Q: The target is an integron protein from Sphingomonadales: MLSLLLIGATPASSPVIIGKAGPDLDACLSVGEVGGFKDPAKSFLSVRAAPDTKAREIDRLKGGHWVVMCDDAKDGTWTGIVYAPGDSREMDCGTGSPVESERPYDGPCKSGWVSSKYIKIIAG

The starting design is a 68-residue minibinder: QRERRNIVYVLDEEGEPVDKREFEGALAKIQALRAVEEYQKKGIPVLVYDVARGIYFRYWPDGRVEEL

This is the structural model for those sequences.
Amino acid sequence: MLSLLLIGATPASSPVIIGKAGPDLDACLSVGEVGGFKDPAKSFLSVRAAPDTKAREIDRLKGGHWVVMCDDAKDGTWTGIVYAPGDSREMDCGTGSPVESERPYDGPCKSGWVSSKYIKIIAG
Amino acid sequence: QRERRNIVYVLDEEGEPVDKREFEGALAKIQALRAVEEYQKKGIPVLVYDVARGIYFRYWPDGRVEEL
């Protein structure tokens, strides 16, 4: 039996995958800082449900926010991040230890996709 | 779950510990970055060394950071 499904115009969601560096390294290797805006006072970085400019915007981050860098897409032009909703200097997201295998992030912090242009690696 | 070798050091430019603390565990990198902010306020350039990856980052008092 074959069923035809009608798919709407809403872009798909893509989970941020952790553990890609293998079971001997942290689930996510790098910490980044949001920045590089021409007008920082009036700018924000959109966090999206998938690595696509058409994907639903799920959050906005100001410059100076720290994020954990876990995943990448489209030849590194998109970064899959994990981040705390509050003070990012107190971030405790469960990504600083190894996991047994690659898996979607399902911990206590928020996750999503951002343009890599506005993330500077500050630890890693 | 393994947390072994998740140690980060904050070092002087000669590679010697400037901070006696070993930053280890799931929050090692975050805690090291918070310590770096203290040294930046003092005008002291530091290195951060991730033992597991063998990677050094240099932090300047003006906020510049570079991977070595």

How does it sit?

A: The binder's first helix lies against target V31, W66 and M91, forming salt bridges with D26, R89 and E90. Its later strands cover the target's chain end, I121 to G124. Nothing here is measured in a lab; structures and outcomes alike are computed.

Q: The first round tries F57Y. Binder F57 rests against target I121 through G124. Would this make a poorer binder?

A: Yes, a poorer one is predicted, with no reliable pose. The added hydroxyl may be awkward to bury against this largely nonpolar stretch.

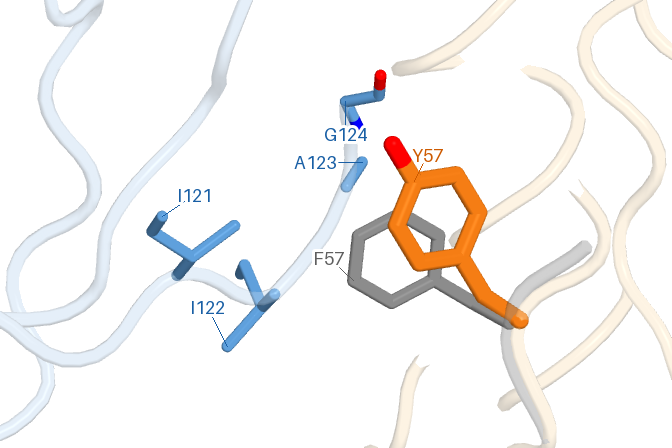
F57Y overlaid on the baseline pose by target I121 to G124, with the old side chain gray, the new orange and target residues blue. Each close-up shows one of several predicted models, with close polar atoms joined by dashes; a bond that most other predictions lack is treated as absent in the text.

Q: Binder L33, in the helix, nestles among target V31, W66, I122 and A123. What does L33M do to the interaction?

A: It is predicted to loosen it, and the placement becomes uncertain. Methionine is also hydrophobic, but its longer, unbranched shape probably fits less snugly.

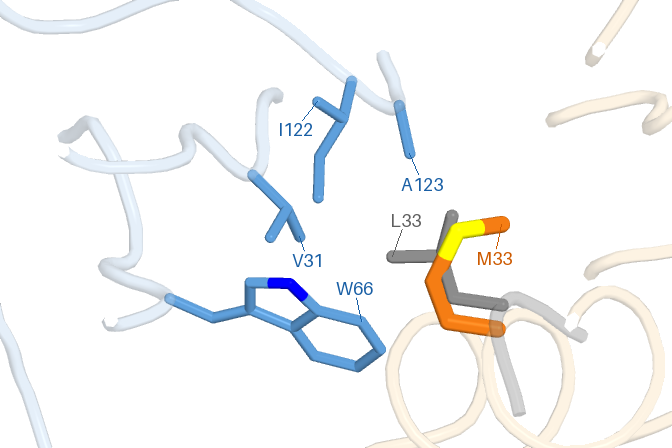
L33M overlaid by target V31, W66, I122 and A123.

Q: Binder N6 hydrogen-bonds to target D26 and the G96 backbone. Does N6Q improve binding over the baseline?

A: Yes, predicted binding improves, and N6Q joins the baseline. Yet the longer glutamine makes no lasting target contact, so the contacts don't explain the gain.

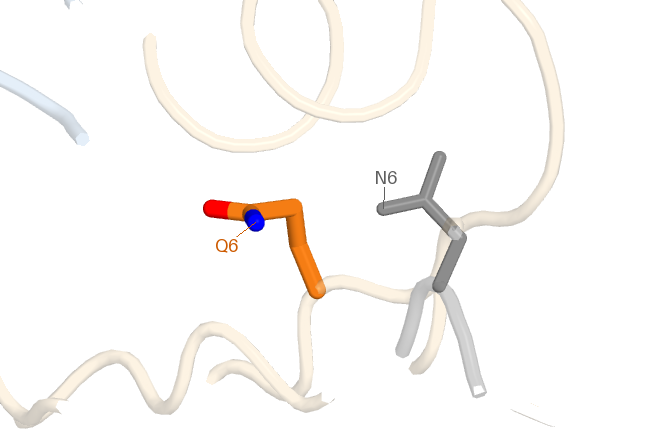
N6Q in the new pose, with no target residue close enough to draw.

Q: Suppose E3I, L33N, E37D and I55V come together. Binder E3 has no stable contact, L33 fills its hydrophobic patch, E37 meets target W66 and R89, and I55 grazes G124. Is the binder poorer?

A: Yes, far poorer in the prediction, without a dependable pose. Polar asparagine may suit the patch badly, and shorter aspartate may not reach R89, but neither effect is isolated.

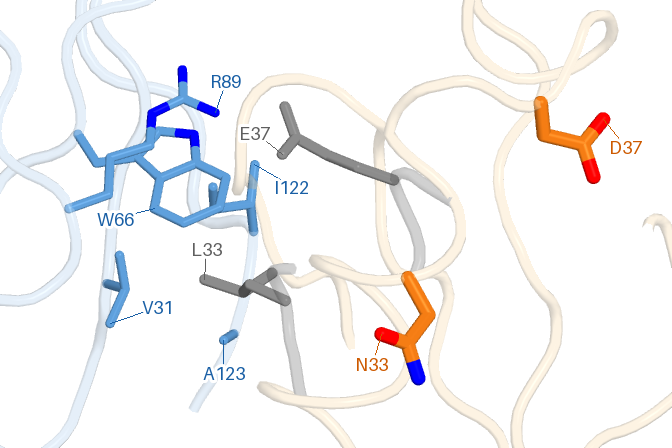
L33N and E37D overlaid by target V31, W66, R89, I122 and A123.

Q: Binder E37 lies against target W66 and forms a salt bridge with R89. Say what E37L does.

A: It greatly loosens the modelled interaction, leaving the pose unresolved. Leucine could lean on tryptophan but cannot pair with arginine, so the lost charge is the likely cause.

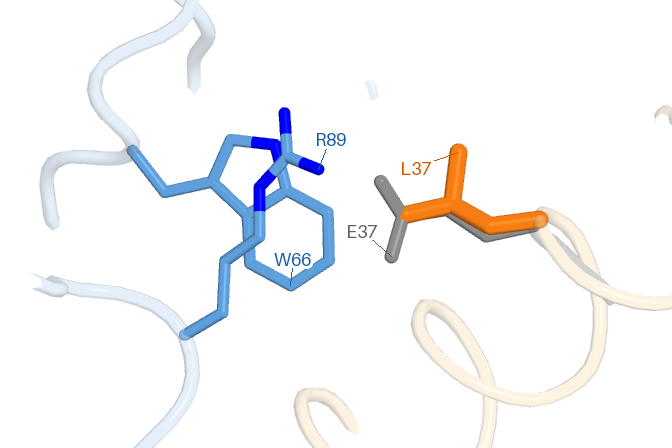
E37L by target W66 and R89.

Q: Binder G25, in the loop before the helix, just brushes target G96. Does G25T improve binding?

A: No, predicted binding declines sharply, and no clear pose emerges. So slight a contact explains little; the loop may need a backbone shape that glycine adopts more easily than threonine.

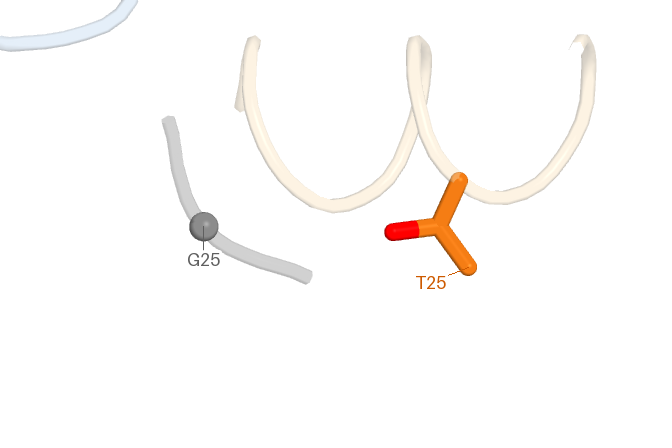
G25T overlaid on the baseline pose, with no target residue close enough to draw.

Q: Suppose L33F replaces the binder leucine touching target V31, W66, I122 and A123. Would binding be poorer?

A: Yes, it is expected to be much poorer. The ring keeps the other partners but loses V31. Binder F57 loses target I121 and A123, while binder R53 shifts from target G124 toward L25 and binder R4 reaches target S97. The extra bulk seems to push the interface out of register.

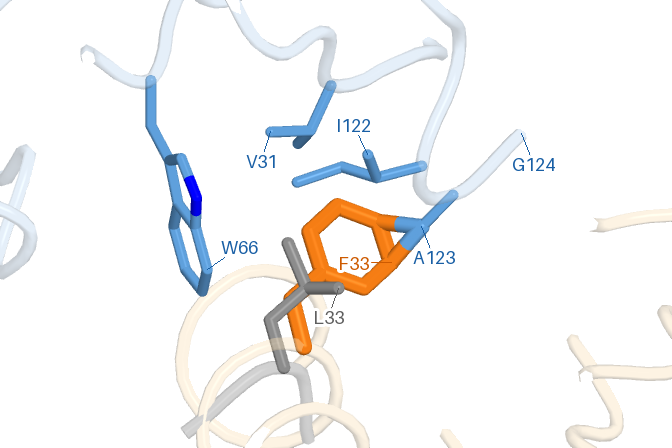
L33F by target V31, W66, I122, A123 and G124.

Q: Binder K29 hydrogen-bonds to the backbone of target L29. What does K29Y do?

A: It loosens the predicted interaction greatly, with no trustworthy placement. A rigid, uncharged ring probably cannot replace a flexible lysine reaching the backbone near the target's acidic D26.

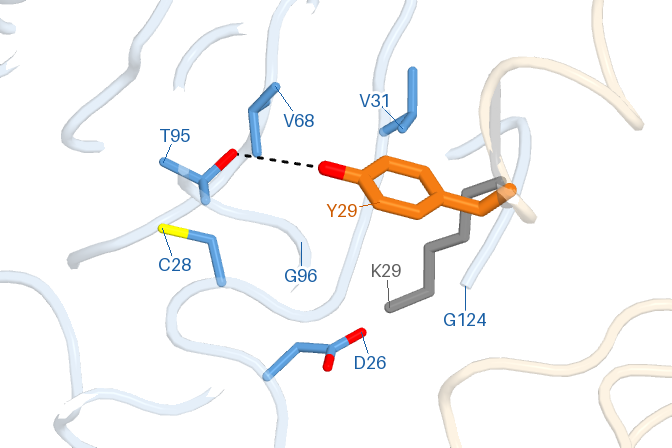
K29Y by target D26, C28, V31, G96 and G124.

Q: Take R4K, L33F, E37H and F57L together. Binder R4 grazes target P98, L33 occupies its patch, E37 meets W66 and R89, and F57 covers I121, A123 and G124. Does binding improve?

A: No, computed binding falls steeply and the pose is uncertain. L33F was already damaging alone, and histidine removes the acid facing target R89, but their shares cannot be separated.

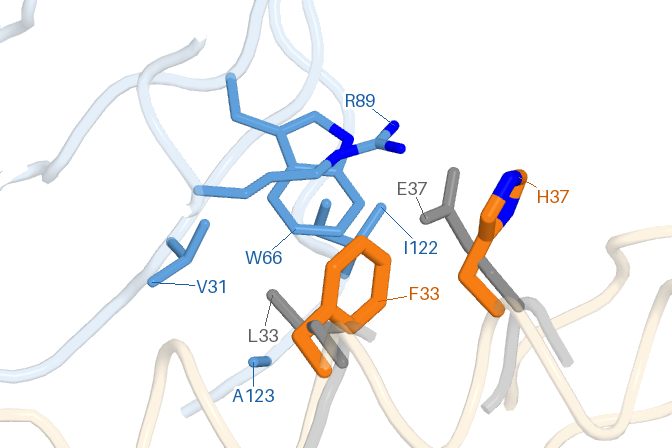
L33F and E37H by target V31, W66, R89, I122 and A123.

Q: Binder R34 rests on target W66 and pairs with E90. Would R34Y make a poorer binder?

A: Yes, a far poorer one is predicted, with no settled pose. Tyrosine cannot form the salt bridge, which plausibly helps orient the helix.

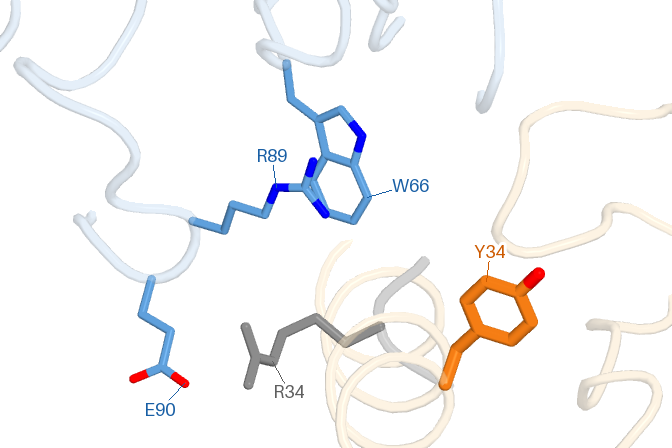
R34Y overlaid by target W66, R89 and E90.

Q: Say what R4Y, A26V, F57I and V65A do together. Binder R4 skims target P98, A26 touches G96, F57 covers I121, A123 and G124, and V65 touches I122.

A: They greatly loosen the modelled interaction, and no convincing pose remains. Smaller side chains at binder 57 and 65 may leave gaps over the target's final strand, though no substitution is singled out.

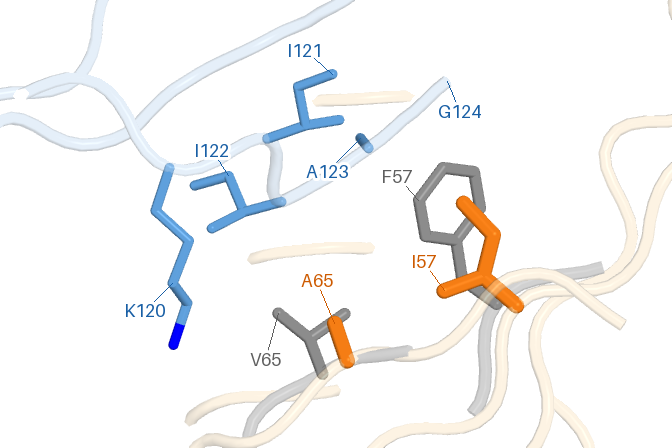
F57I and V65A by target K120 to G124.

Q: Binder A26 sits against target G96. Does A26P improve on the baseline?

A: Yes, predicted binding improves greatly, and A26P is carried forward. Proline only brushes target G96 and S97, so added contact is an unlikely explanation. Its ring restricts the backbone and may hold the loop before the helix in a favorable shape.

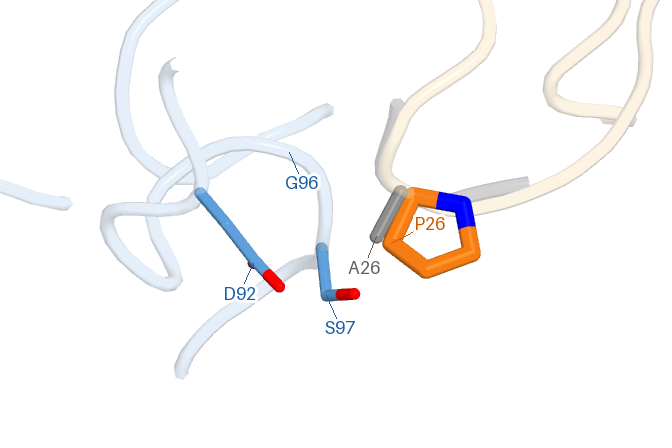
A26P by target D92, G96 and S97.

Q: Suppose R2K, I30L, L33T and R53Q are combined. Binder R2 grazes target D24 and L25, I30 touches M91, L33 fills its patch, and R53 touches L29 and hydrogen-bonds to G124. Is the binder poorer?

A: Yes, much poorer by prediction. Binder K2 settles on target D24, L30 trades M91 for V31, T33 loses V31, and Q53 trades G124 for L25. Binder F57 also loses target I121 and A123, and Y59 its hydrogen bond to I122. The grip on that strand seems to slip, with no single cause identifiable.

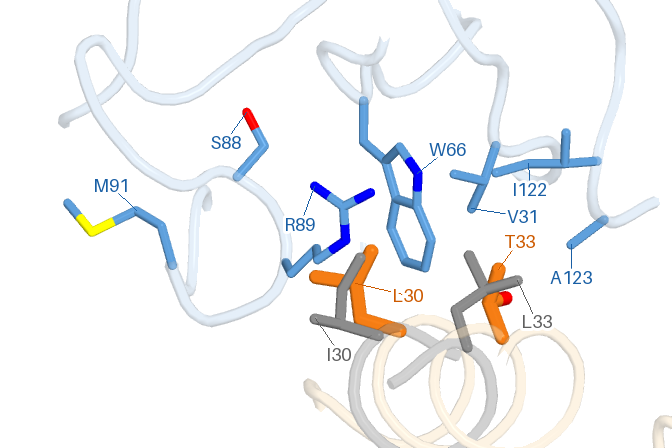
L33T and I30L by target V31, W66, M91, I122 and A123.

Q: Binder V46, in the third strand, has no lasting target contact. What does V46L do?

A: Nothing notable; the predicted interaction holds and the baseline stays. Leucine makes no stable contact either, which probably explains the indifference.

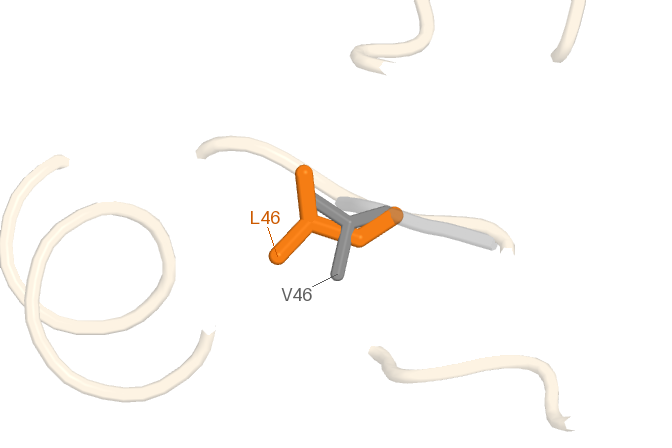
V46L, with no target residue close enough to draw.

Q: Consider P45S, V46L, D50N and E66K together. Of these binder residues, only D50 reaches the target, grazing G124. Has binding improved?

A: Yes, predicted binding improves, and all four enter the baseline. Binder N50 lies against target G124 and hydrogen-bonds to its backbone; binder K29 also reaches G124, while R53 gives up its hydrogen bond there. The other substituted positions still make no stable contact. Asparagine can donate a hydrogen bond where aspartate could be repelled by the chain's terminal carboxylate. That makes D50N a plausible contributor, but it is never tested alone.

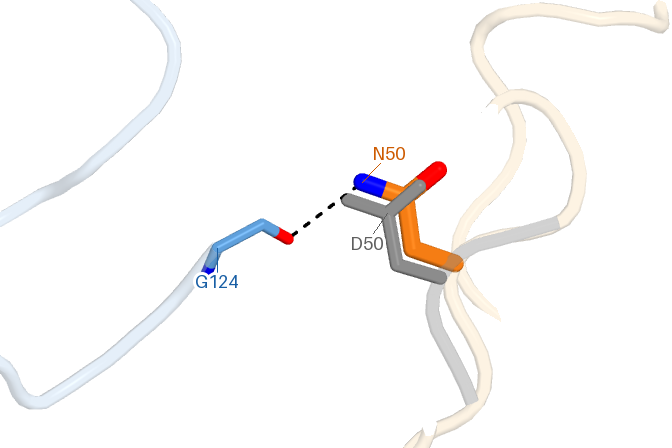
D50N by target G124.

Q: Binder L33 still touches target V31, W66, I122 and A123. Would L33Y make a poorer binder?

A: Yes, a poorer one is expected. Tyrosine keeps only W66 and I122. Binder E37 regains target W66, but binder K29 loses its hydrogen bond to target L29, R34 loses R89, and I55 loses G124. Again, a ring seems too bulky here.

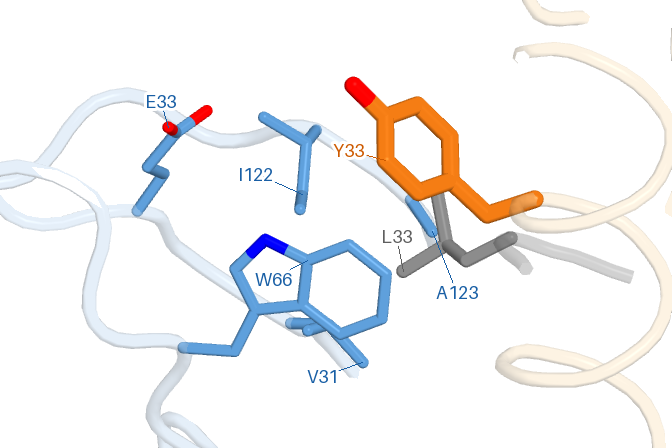
L33Y by target V31, E33, W66, I122 and A123.

Q: Binder R53, in a loop, lies against target L29. Say what R53E does.

A: It loosens the predicted interaction. Glutamate still touches L29, and binder E37 gains target W66, so lost contacts don't explain it. A negative charge may be unwelcome near the target's chain end.

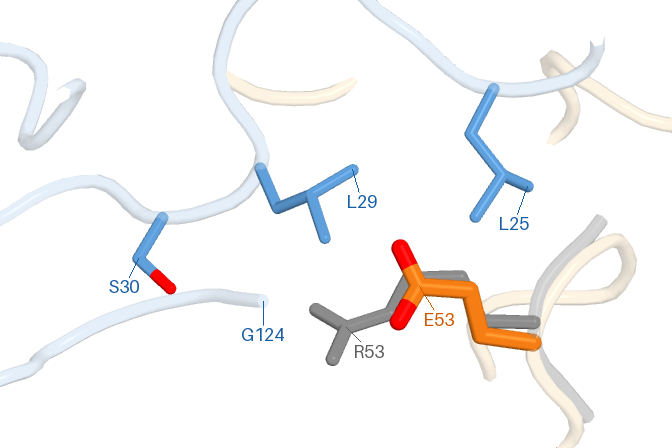
R53E by target L25, L29, S30 and G124.

Q: Which design is best overall?

A: The one carrying N6Q, A26P, P45S, V46L, D50N and E66K. It has a confidently modelled interface and is predicted to bind far better than the start.

Its sequence is: QRERRQIVYVLDEEGEPVDKREFEGPLAKIQALRAVEEYQKKGISLLVYNVARGIYFRYWPDGRVKEL

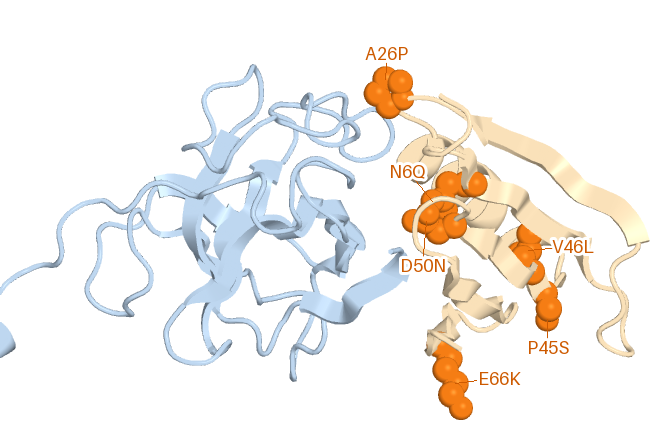
The final complex, with the target pale blue, the binder pale orange and substituted side chains as orange spheres.

Q: What does this target want from a binder?

A: The predictions favor leucine at binder 33, fitted among target V31, W66, I122 and A123. Around it they favor complementary charges: binder K29 with target D26, R34 with E90, and E37 with R89.

Along the target's final strand, they favor binder F57, supported by V65 and by Y59's hydrogen bond to I122, though those two are not varied alone. Asparagine at binder 50 appears to suit target G124. Away from the main contacts, the binder does best with glutamine at 6, glycine at 25 and proline at 26.

The predictions disfavor rings or methionine at binder 33, tyrosine at 57, threonine at 25, glutamate at 53, and uncharged replacements at 29, 34 or 37.